# Mutating a helical minibinder against Tubby C 2

The target, Tubby C 2 from Eubacteriales (possibly a single domain of it): MAKLFIKAQDLEEYDSVRVFNERGKEVYYTKDDFIATGHRIKIFLADTISECAYVQEKYGREGSYFEFAARDKFGTVERDTMSRLQRYVIDYDEDLEVEGDGFSWRYVLYRGALPMMTVRNENYLIPGQALNMCETYIMDFDVDSDVLIGLAFALALYALNKYGDFY

The starting binder, 67 residues long: PLEFESDEQYRLALKQFEGALRFNERQIRRFEAAGGGAENEEILRGLRAKRARLRAAIERVRARLAQ

Structure prediction before any mutation:
């Protein structure tokens, strides 16, 4: 069981954001960039230059979609363009489905019938932080091996909703 | 076009799109300052196209919230 925390304001305001664990320790950080093929979010192990995961915008026939990858795991997420509501199509080695509101960070990522990652958006005080409670995106995992790829997916869904071509 | 289910979702979308526009404008300035080359001009074309779409999306969301 593991948790990751991102301050919502930091993600909205900065090109580089820290990701904390439940003890308030930075475990990853991100860098948001734009390259010839579109938006890219690089994910690094904290206190290193070691890129361990990424999110990359791609373009298909029906607009942009987002690649997410961590180590040897890889997938894509896109909007279901046949729906006016928030529906997503995920291509991954396992059957993944989003239930809830990806735009507000209030959803569950299911692997088959089982929750893989539960995402909450709450006013929260990350342990060890001196600042007041703030809007915080919280990612909960039952399985430790799901943490990095789940973070990459959460950032991919965020990028799709924020930067995608659905406007 | 994606529709949102509540005024709160529209307000969140507006905040996020405005942040996306700020990022986009920083990148445009970055690549304009960096100077020429075919790759940089392709990047700038992409950024400017996204800027136009972001501005339109922001206007649509603001209009909806004003109702």

The binder meets its site with an N-terminal loop and two helices. The loop and early helix 1 lie against target Arg84 and Phe103. Helix 1 then passes target Glu12, Lys162 and Tyr163 on its way to the strands carrying target Phe34 and His39. Helix 2 runs back toward target Asp165 and Tyr167.

All structures and binding outcomes here are computed, not measured. Each step is compared with the reference, meaning the best design so far. Residues belong to the binder unless marked as the target's.

## The N-terminal loop and the two helices

Step 1, Glu5Ile + Leu47Met, gives a large predicted loss. Glu5 in the loop only grazes target Leu85, while Leu47 in helix 2 rests against target Phe34. Flexible methionine may cover that ring less well than leucine, but the variant cannot be placed reliably, so either mutation could be responsible.

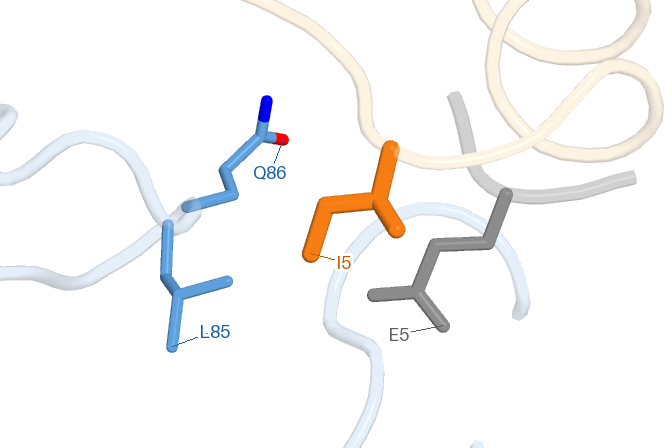
Glu5Ile beside target Leu85 and Gln86, with the old side chain gray, the new one orange and target residues blue. The close-ups each come from a single predicted structure, whose polar contacts are dashed; the discussion ignores those that don't recur across predictions.

Step 2, Phe17Leu + Arg22Tyr, is strongly disfavored by the calculation. Both sit in helix 1, where Phe17 meets target Tyr167 and Arg22 brushes target Glu12. Losing an aromatic contact and a positive charge near an acid could both matter, though there is no dependable complex to inspect.

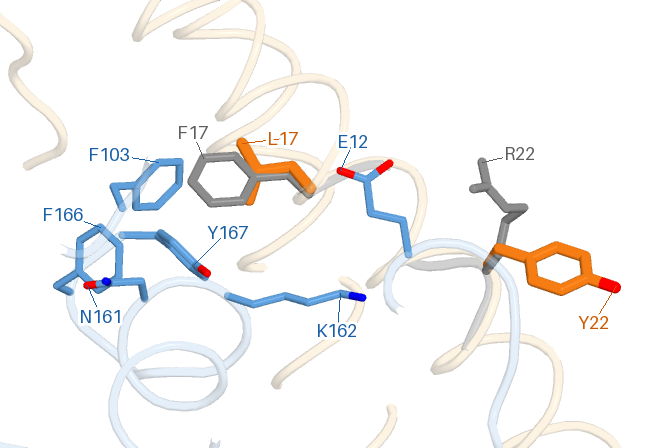
Phe17Leu + Arg22Tyr laid onto the reference pose, with target residues including Glu12, Phe103 and Tyr167.

In step 3, Gln9Tyr + Lys15Tyr is predicted to bind far more weakly. In the reference's helix 1, Gln9 hydrogen-bonds to target Asp101 and Lys15 forms a salt bridge with target Glu12. Tyrosine cannot replace that charge pairing, which is a plausible cost, but the variant's binding geometry is uncertain.

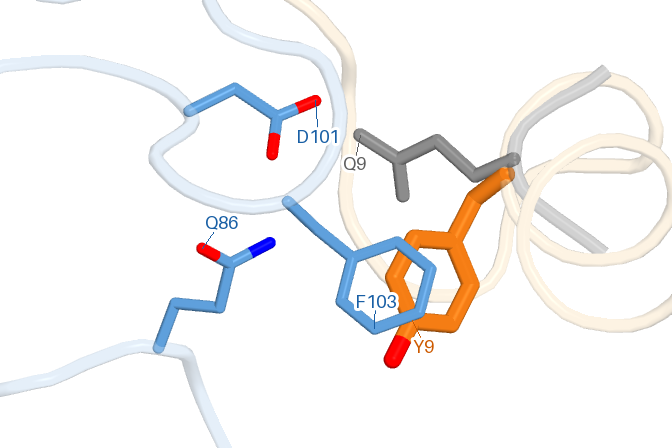
Gln9Tyr laid onto the reference pose, near target Gln86, Asp101 and Phe103.

## Around target Phe34 and His39

Step 4, Arg30Tyr + Phe31Trp, is expected to hurt. Late in helix 1, Arg30 gives up its salt bridge to target Asp33, and the tyrosine finds no lasting partner. Trp31 reaches target Ala36, whereas Phe31 only skimmed target Phe34. That apparently fails to compensate, since Phe23 also loses target Asp32 and Asp33, and Ile43 loses target Phe34.

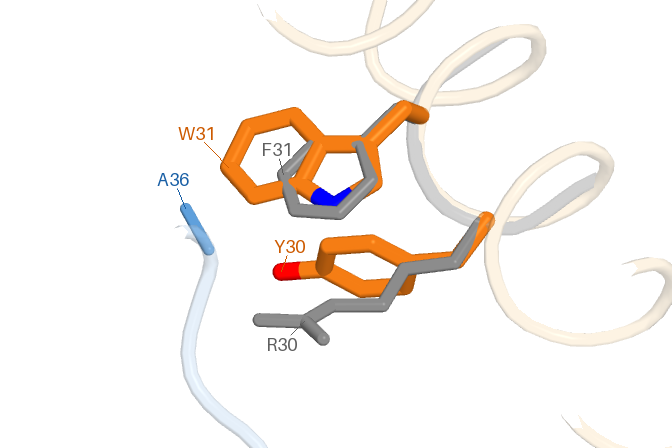
Arg30Tyr + Phe31Trp near target Ala36, with the old binder laid onto the new pose.

With Phe4Asp + Lys50Tyr in step 5, the modelled interface deteriorates sharply. Phe4 normally lies against target Phe103. Lys50, in helix 2, touches target Phe34 and His39, pairs with target Glu57 and Asp165, and hydrogen-bonds to the backbone of target Tyr163. No convincing complex emerges, perhaps because a charge is added beside an aromatic ring and another removed from between acids.

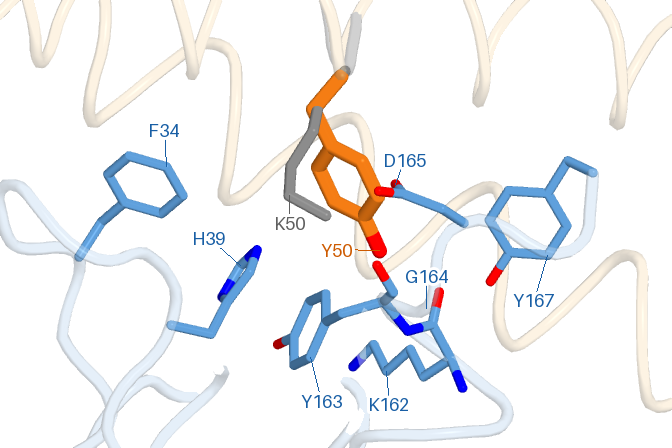
Lys50Tyr laid onto the reference pose, with target residues including Phe34, His39, Tyr163 and Asp165.

Step 6, Gln27Trp + Lys50Phe, brings a large predicted loss. Gln27 in helix 1 lightly touches target Asp15, Asp33 and Phe34, a largely acidic setting for a bulky indole. Phenylalanine at 50 can make none of lysine's polar interactions. Both explanations are inferences, as the variant has no trustworthy placement.

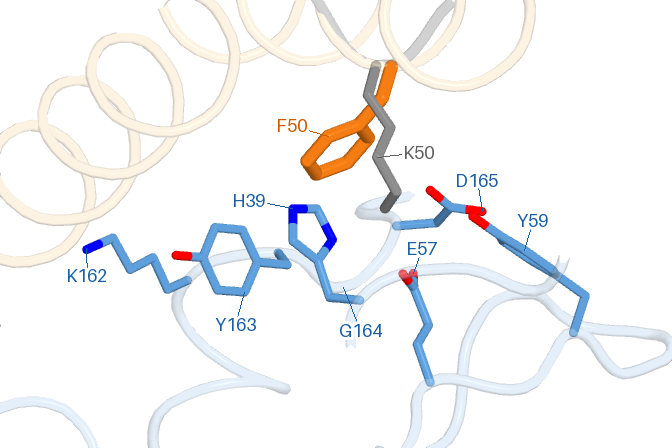
Lys50Phe among target residues including His39, Glu57, Tyr163 and Asp165.

In step 7, Phe17Leu + Phe23Lys is predicted to bind more weakly. Leu17 still reaches target Tyr167. In mid-helix 1, Phe23 had spread across target Asp15, Asp32, Asp33, Phe34 and His39. Lysine instead pairs with target Asp32 and bonds to the backbone of target Leu11 and Tyr14, while Lys15 loses target Glu12. The new polar bonds may not repay the loss of broad ring packing.

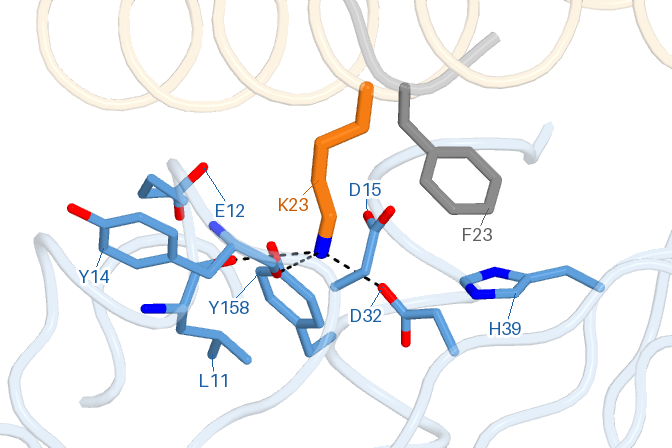
Phe23Lys with target residues including Leu11, Tyr14, Asp32 and His39.

Step 8, Glu39Asp + Leu47Phe, is heavily disfavored by the calculation. In helix 2, Glu39 hardly reaches target Ala36, while Leu47 sits on target Phe34. As with methionine earlier, the new side chain at 47 may fit less well than leucine, but neither variant isolates that change or yields a reliable structure.

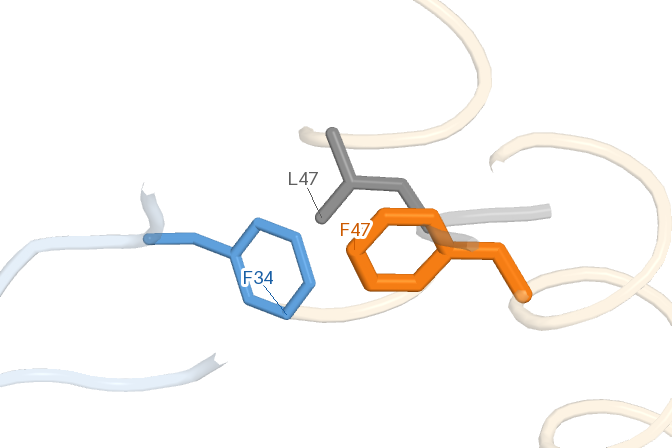
Leu47Phe beside target Phe34.

Step 9, Glu3Asp + Gln27Arg, is a predicted loss. Arg27 turns glutamine's glancing contacts into salt bridges with target Asp15 and Asp33 and a bond to the backbone of target Asp32. In the loop, position 3 trades its backbone hydrogen bond with target Arg84 for a salt bridge. Phe17 also leaves target Tyr167. Added charge pairs need not help, possibly because charged groups must shed water to form them.

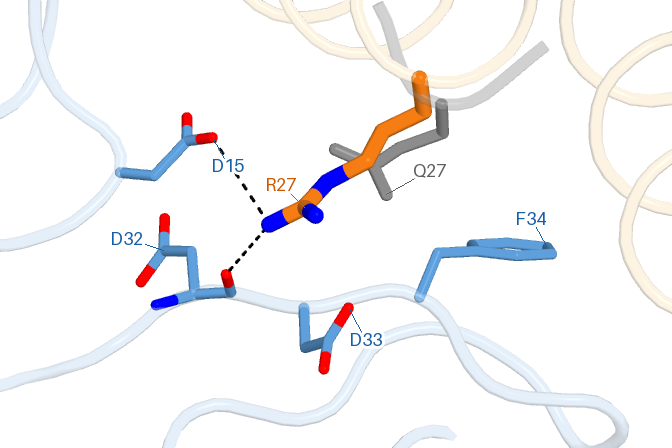
Gln27Arg with target Asp15, Asp32, Asp33 and Phe34.

## Around target Arg84, Phe103 and Glu12

In step 10, Leu2Tyr + Lys50Asn is expected to hurt. Leu2 in the loop touched target Phe166, whereas tyrosine lies against target Arg79, Arg84, Leu85 and Tyr167 and hydrogen-bonds to the first of these. The short Asn50, however, loses lysine's salt bridges and backbone bond and scarcely reaches the target, which may outweigh the loop's new contacts.

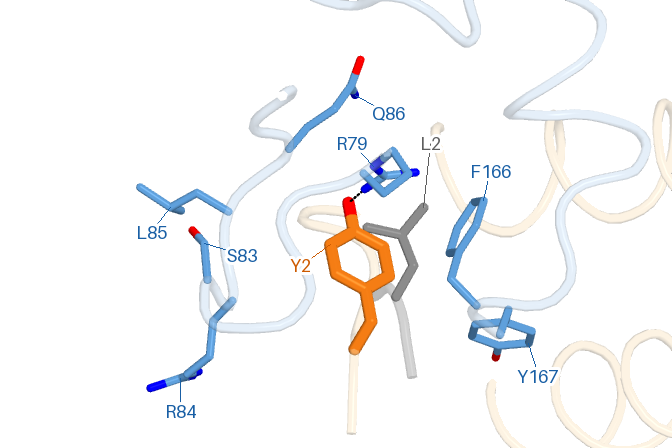
Leu2Tyr with target residues including Arg79, Arg84, Leu85 and Tyr167.

In step 11, Phe4Tyr + Gly19Ser is predicted to bind more tightly. Tyr4 keeps the loop's contact with target Phe103. Gly19, in helix 1, had little contact with target Glu12 and Lys162. Serine nestles against target Glu12 and hydrogen-bonds both to its backbone and to target Lys162. A small hydroxyl filling a polar gap is the likelier explanation, although the mutations are not tested separately. Both carry forward into the new reference.

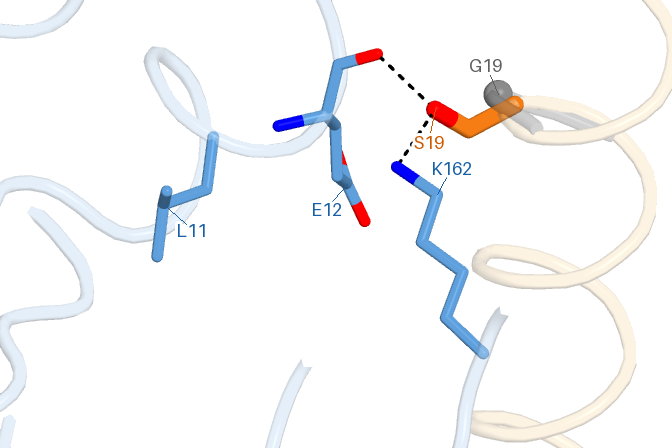
Gly19Ser with target Leu11, Glu12 and Lys162.

With Tyr4Phe + Leu12Ala in step 12, the modelled interface improves. Position 4 returns to phenylalanine, still on target Phe103, and Ala12 in helix 1 touches target Phe103 and Ser104 just as leucine did. Leu2 gains target Leu85 and Phe103, while Gln9 swaps its hydrogen bond to target Asp101 for packing. The smaller side chain may let this end settle more snugly, though the reversion could also contribute. This variant, retaining Ser19, becomes the reference.

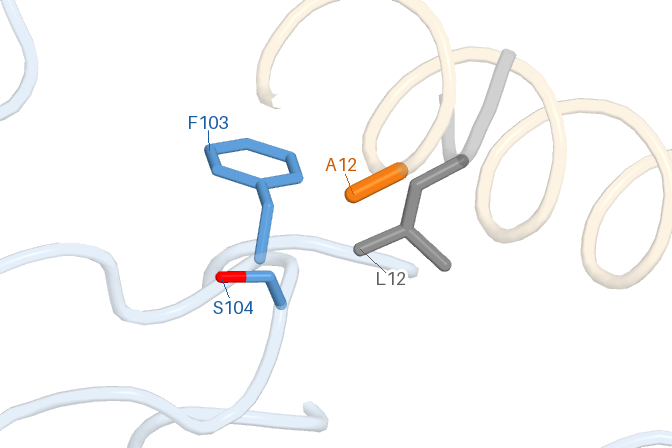
Leu12Ala beside target Phe103 and Ser104.

Step 13, Ser19Gln + Lys50Met, produces a large predicted loss. Gln19 still hydrogen-bonds to target Glu12, but loses serine's bonds to that residue's backbone and to target Lys162. Met50 stays against target Tyr163 but cannot donate lysine's hydrogen bond to its backbone. Gln16 also loses target Tyr137, and Arg22 loses target Glu13. Keeping the packing seems insufficient when these polar links go.

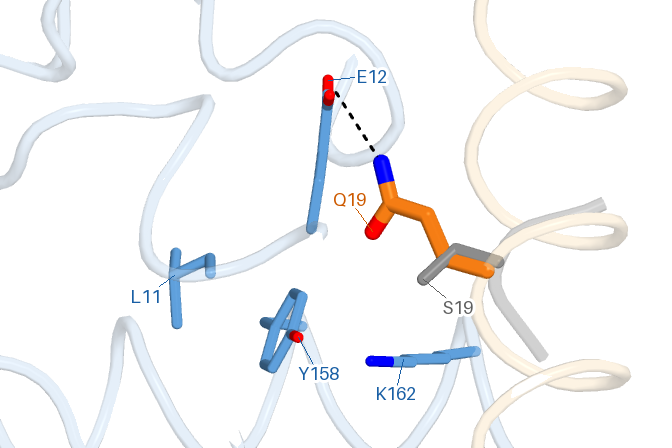
Ser19Gln with target Leu11, Glu12, Tyr158 and Lys162.

Step 14, Phe17Leu + Arg22Pro, is disfavored by the calculation. Leu17 touches target Phe166 in place of target Phe103 and Tyr167, and Pro22 gives up the salt bridge to target Glu13. Proline also lacks the amide hydrogen that a helix relies on, so local distortion might explain why Ser19 loses its bond to the backbone of target Glu12.

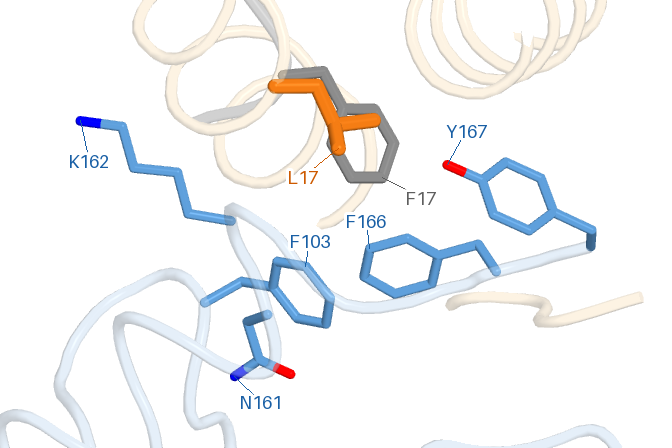
Phe17Leu with target residues including Phe103, Phe166 and Tyr167.

In step 15, Leu2Lys + Ala13Leu is predicted to bind much more weakly. Leu2 was tucked against target Leu85, Gln86 and Phe103, whereas lysine only brushes target Arg84 and Leu85. Leu13 in helix 1 keeps target Phe103 and adds target Phe166, but Glu3 loses its backbone bond to target Arg84 and Ala12 comes off target Phe103. Charge at 2, bulk at 13 or both may loosen this end.

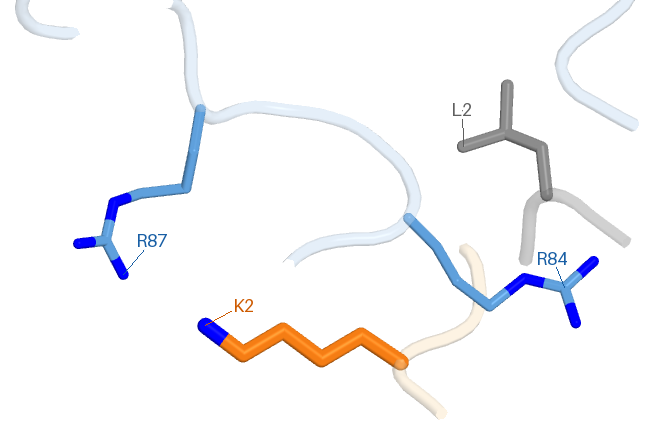
Leu2Lys near target Arg84 and Arg87, with the old binder laid onto the new pose.

## The loop and the middle of helix 1

Step 16, Glu3Phe + Ala20Trp, is expected to hurt badly. Glu3 holds target Arg84 backbone to backbone, and Ala20 sets its methyl group against target Lys162 and Tyr163. Tryptophan probably needs more room than that spot offers, but without a credible bound structure the crowding remains an inference.

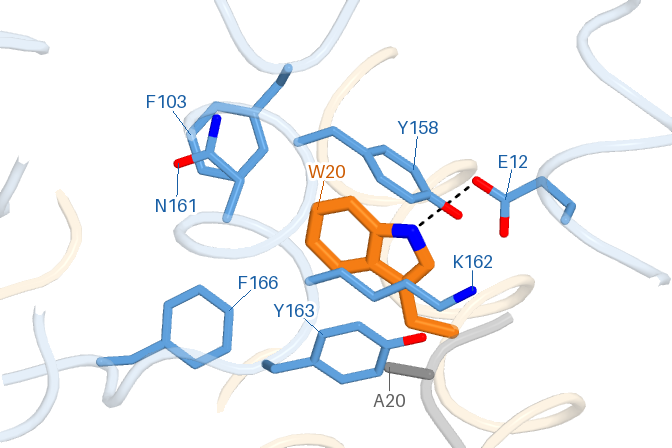
Ala20Trp with target residues including Tyr158, Asn161, Lys162 and Tyr163.

Step 17, Leu2Met + Glu3Arg, leaves predicted binding about the same. Met2 keeps target Phe103 and exchanges target Leu85 and Gln86 for target Arg79. Arg3 preserves the backbone bond to target Arg84 despite the charge reversal, as suits an interaction made by the main chain. The reference is unchanged.

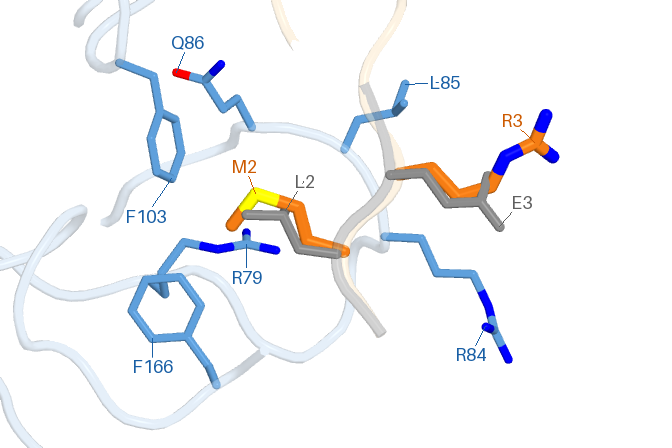
Leu2Met + Glu3Arg with target residues including Arg79, Arg84, Leu85 and Phe103.

With Ala13Leu + Ala20Leu in step 18, the modelled interface deteriorates severely. Ala13 faces target Phe103, and Ala20 faces target Lys162 and Tyr163. The variant's position on the target is unresolved, but enlarging both residues could hold helix 1 away from the surface, consistent with steps 15 and 16.

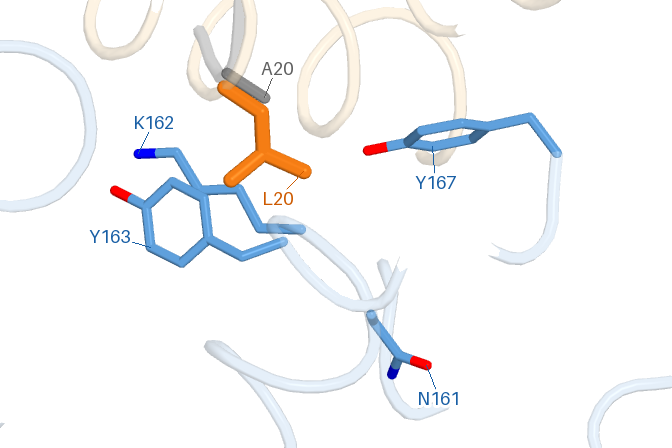
Ala20Leu laid onto the reference pose, with target Asn161, Lys162, Tyr163 and Tyr167.

Step 19, Lys15Arg + Ala20Ser, is essentially neutral in the calculation. Arginine maintains lysine's salt bridges with target Glu12 and Glu135. Ser20 stays against target Lys162 and bonds to its backbone, but no longer touches target Tyr163, and Gln16 loses its bond to target Tyr137. These small changes may cancel, and neither mutation is carried forward.

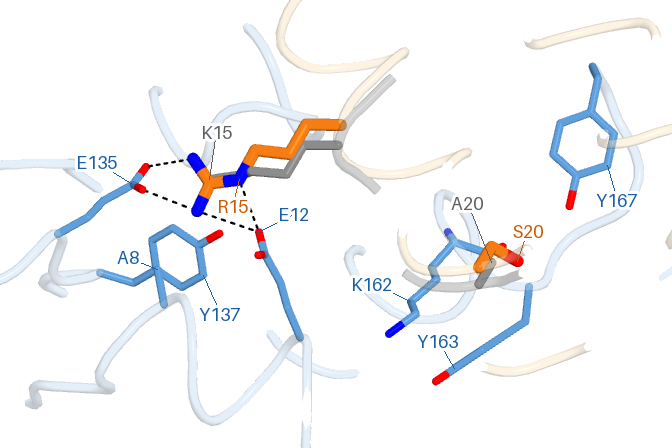
Lys15Arg + Ala20Ser with target residues including Glu12, Glu135, Lys162 and Tyr163.

## The whole interface

The best design is the variant from step 12: PLEFESDEQYRAALKQFESALRFNERQIRRFEAAGGGAENEEILRGLRAKRARLRAAIERVRARLAQ

It differs from the start only by Leu12Ala + Gly19Ser and is predicted to bind much more tightly, with a confidently modelled interface.

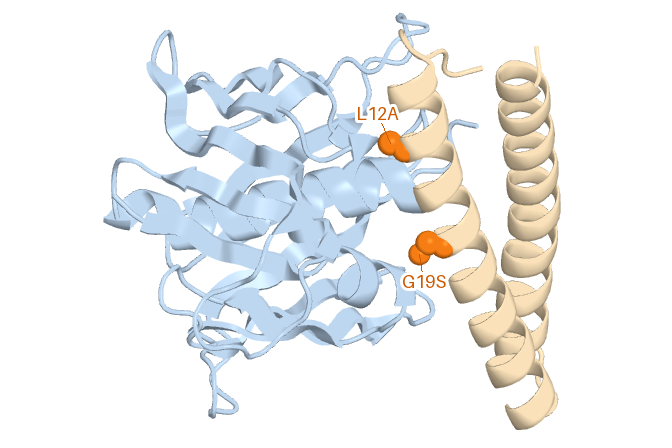
The final complex, with the target pale blue, the binder pale orange and the side chains changed by Leu12Ala + Gly19Ser as orange spheres.

Because the mutations come in pairs, preferences at single positions are inferred. The predictions favor small side chains along the contact face of helix 1: alanine at 12 and 13 against target Phe103, serine at 19 between target Glu12 and Lys162, and alanine or serine at 20. Around these they favor aromatic rings at 4, 17 and 23, leucine or methionine at 2, and leucine at 47 on target Phe34.

The favored polar contacts come from lysine or arginine at 15 for target Glu12 and Glu135, arginine at 22 and 30, and lysine at 50 reaching the backbone of target Tyr163. At position 3, the backbone bond to target Arg84 appears to matter more than the charge. The predictions argue against bulk at 13 or 20, charge in place of the hydrophobic residues at 2, 4 or 23, proline in mid-helix 1, and uncharged replacements for Lys50.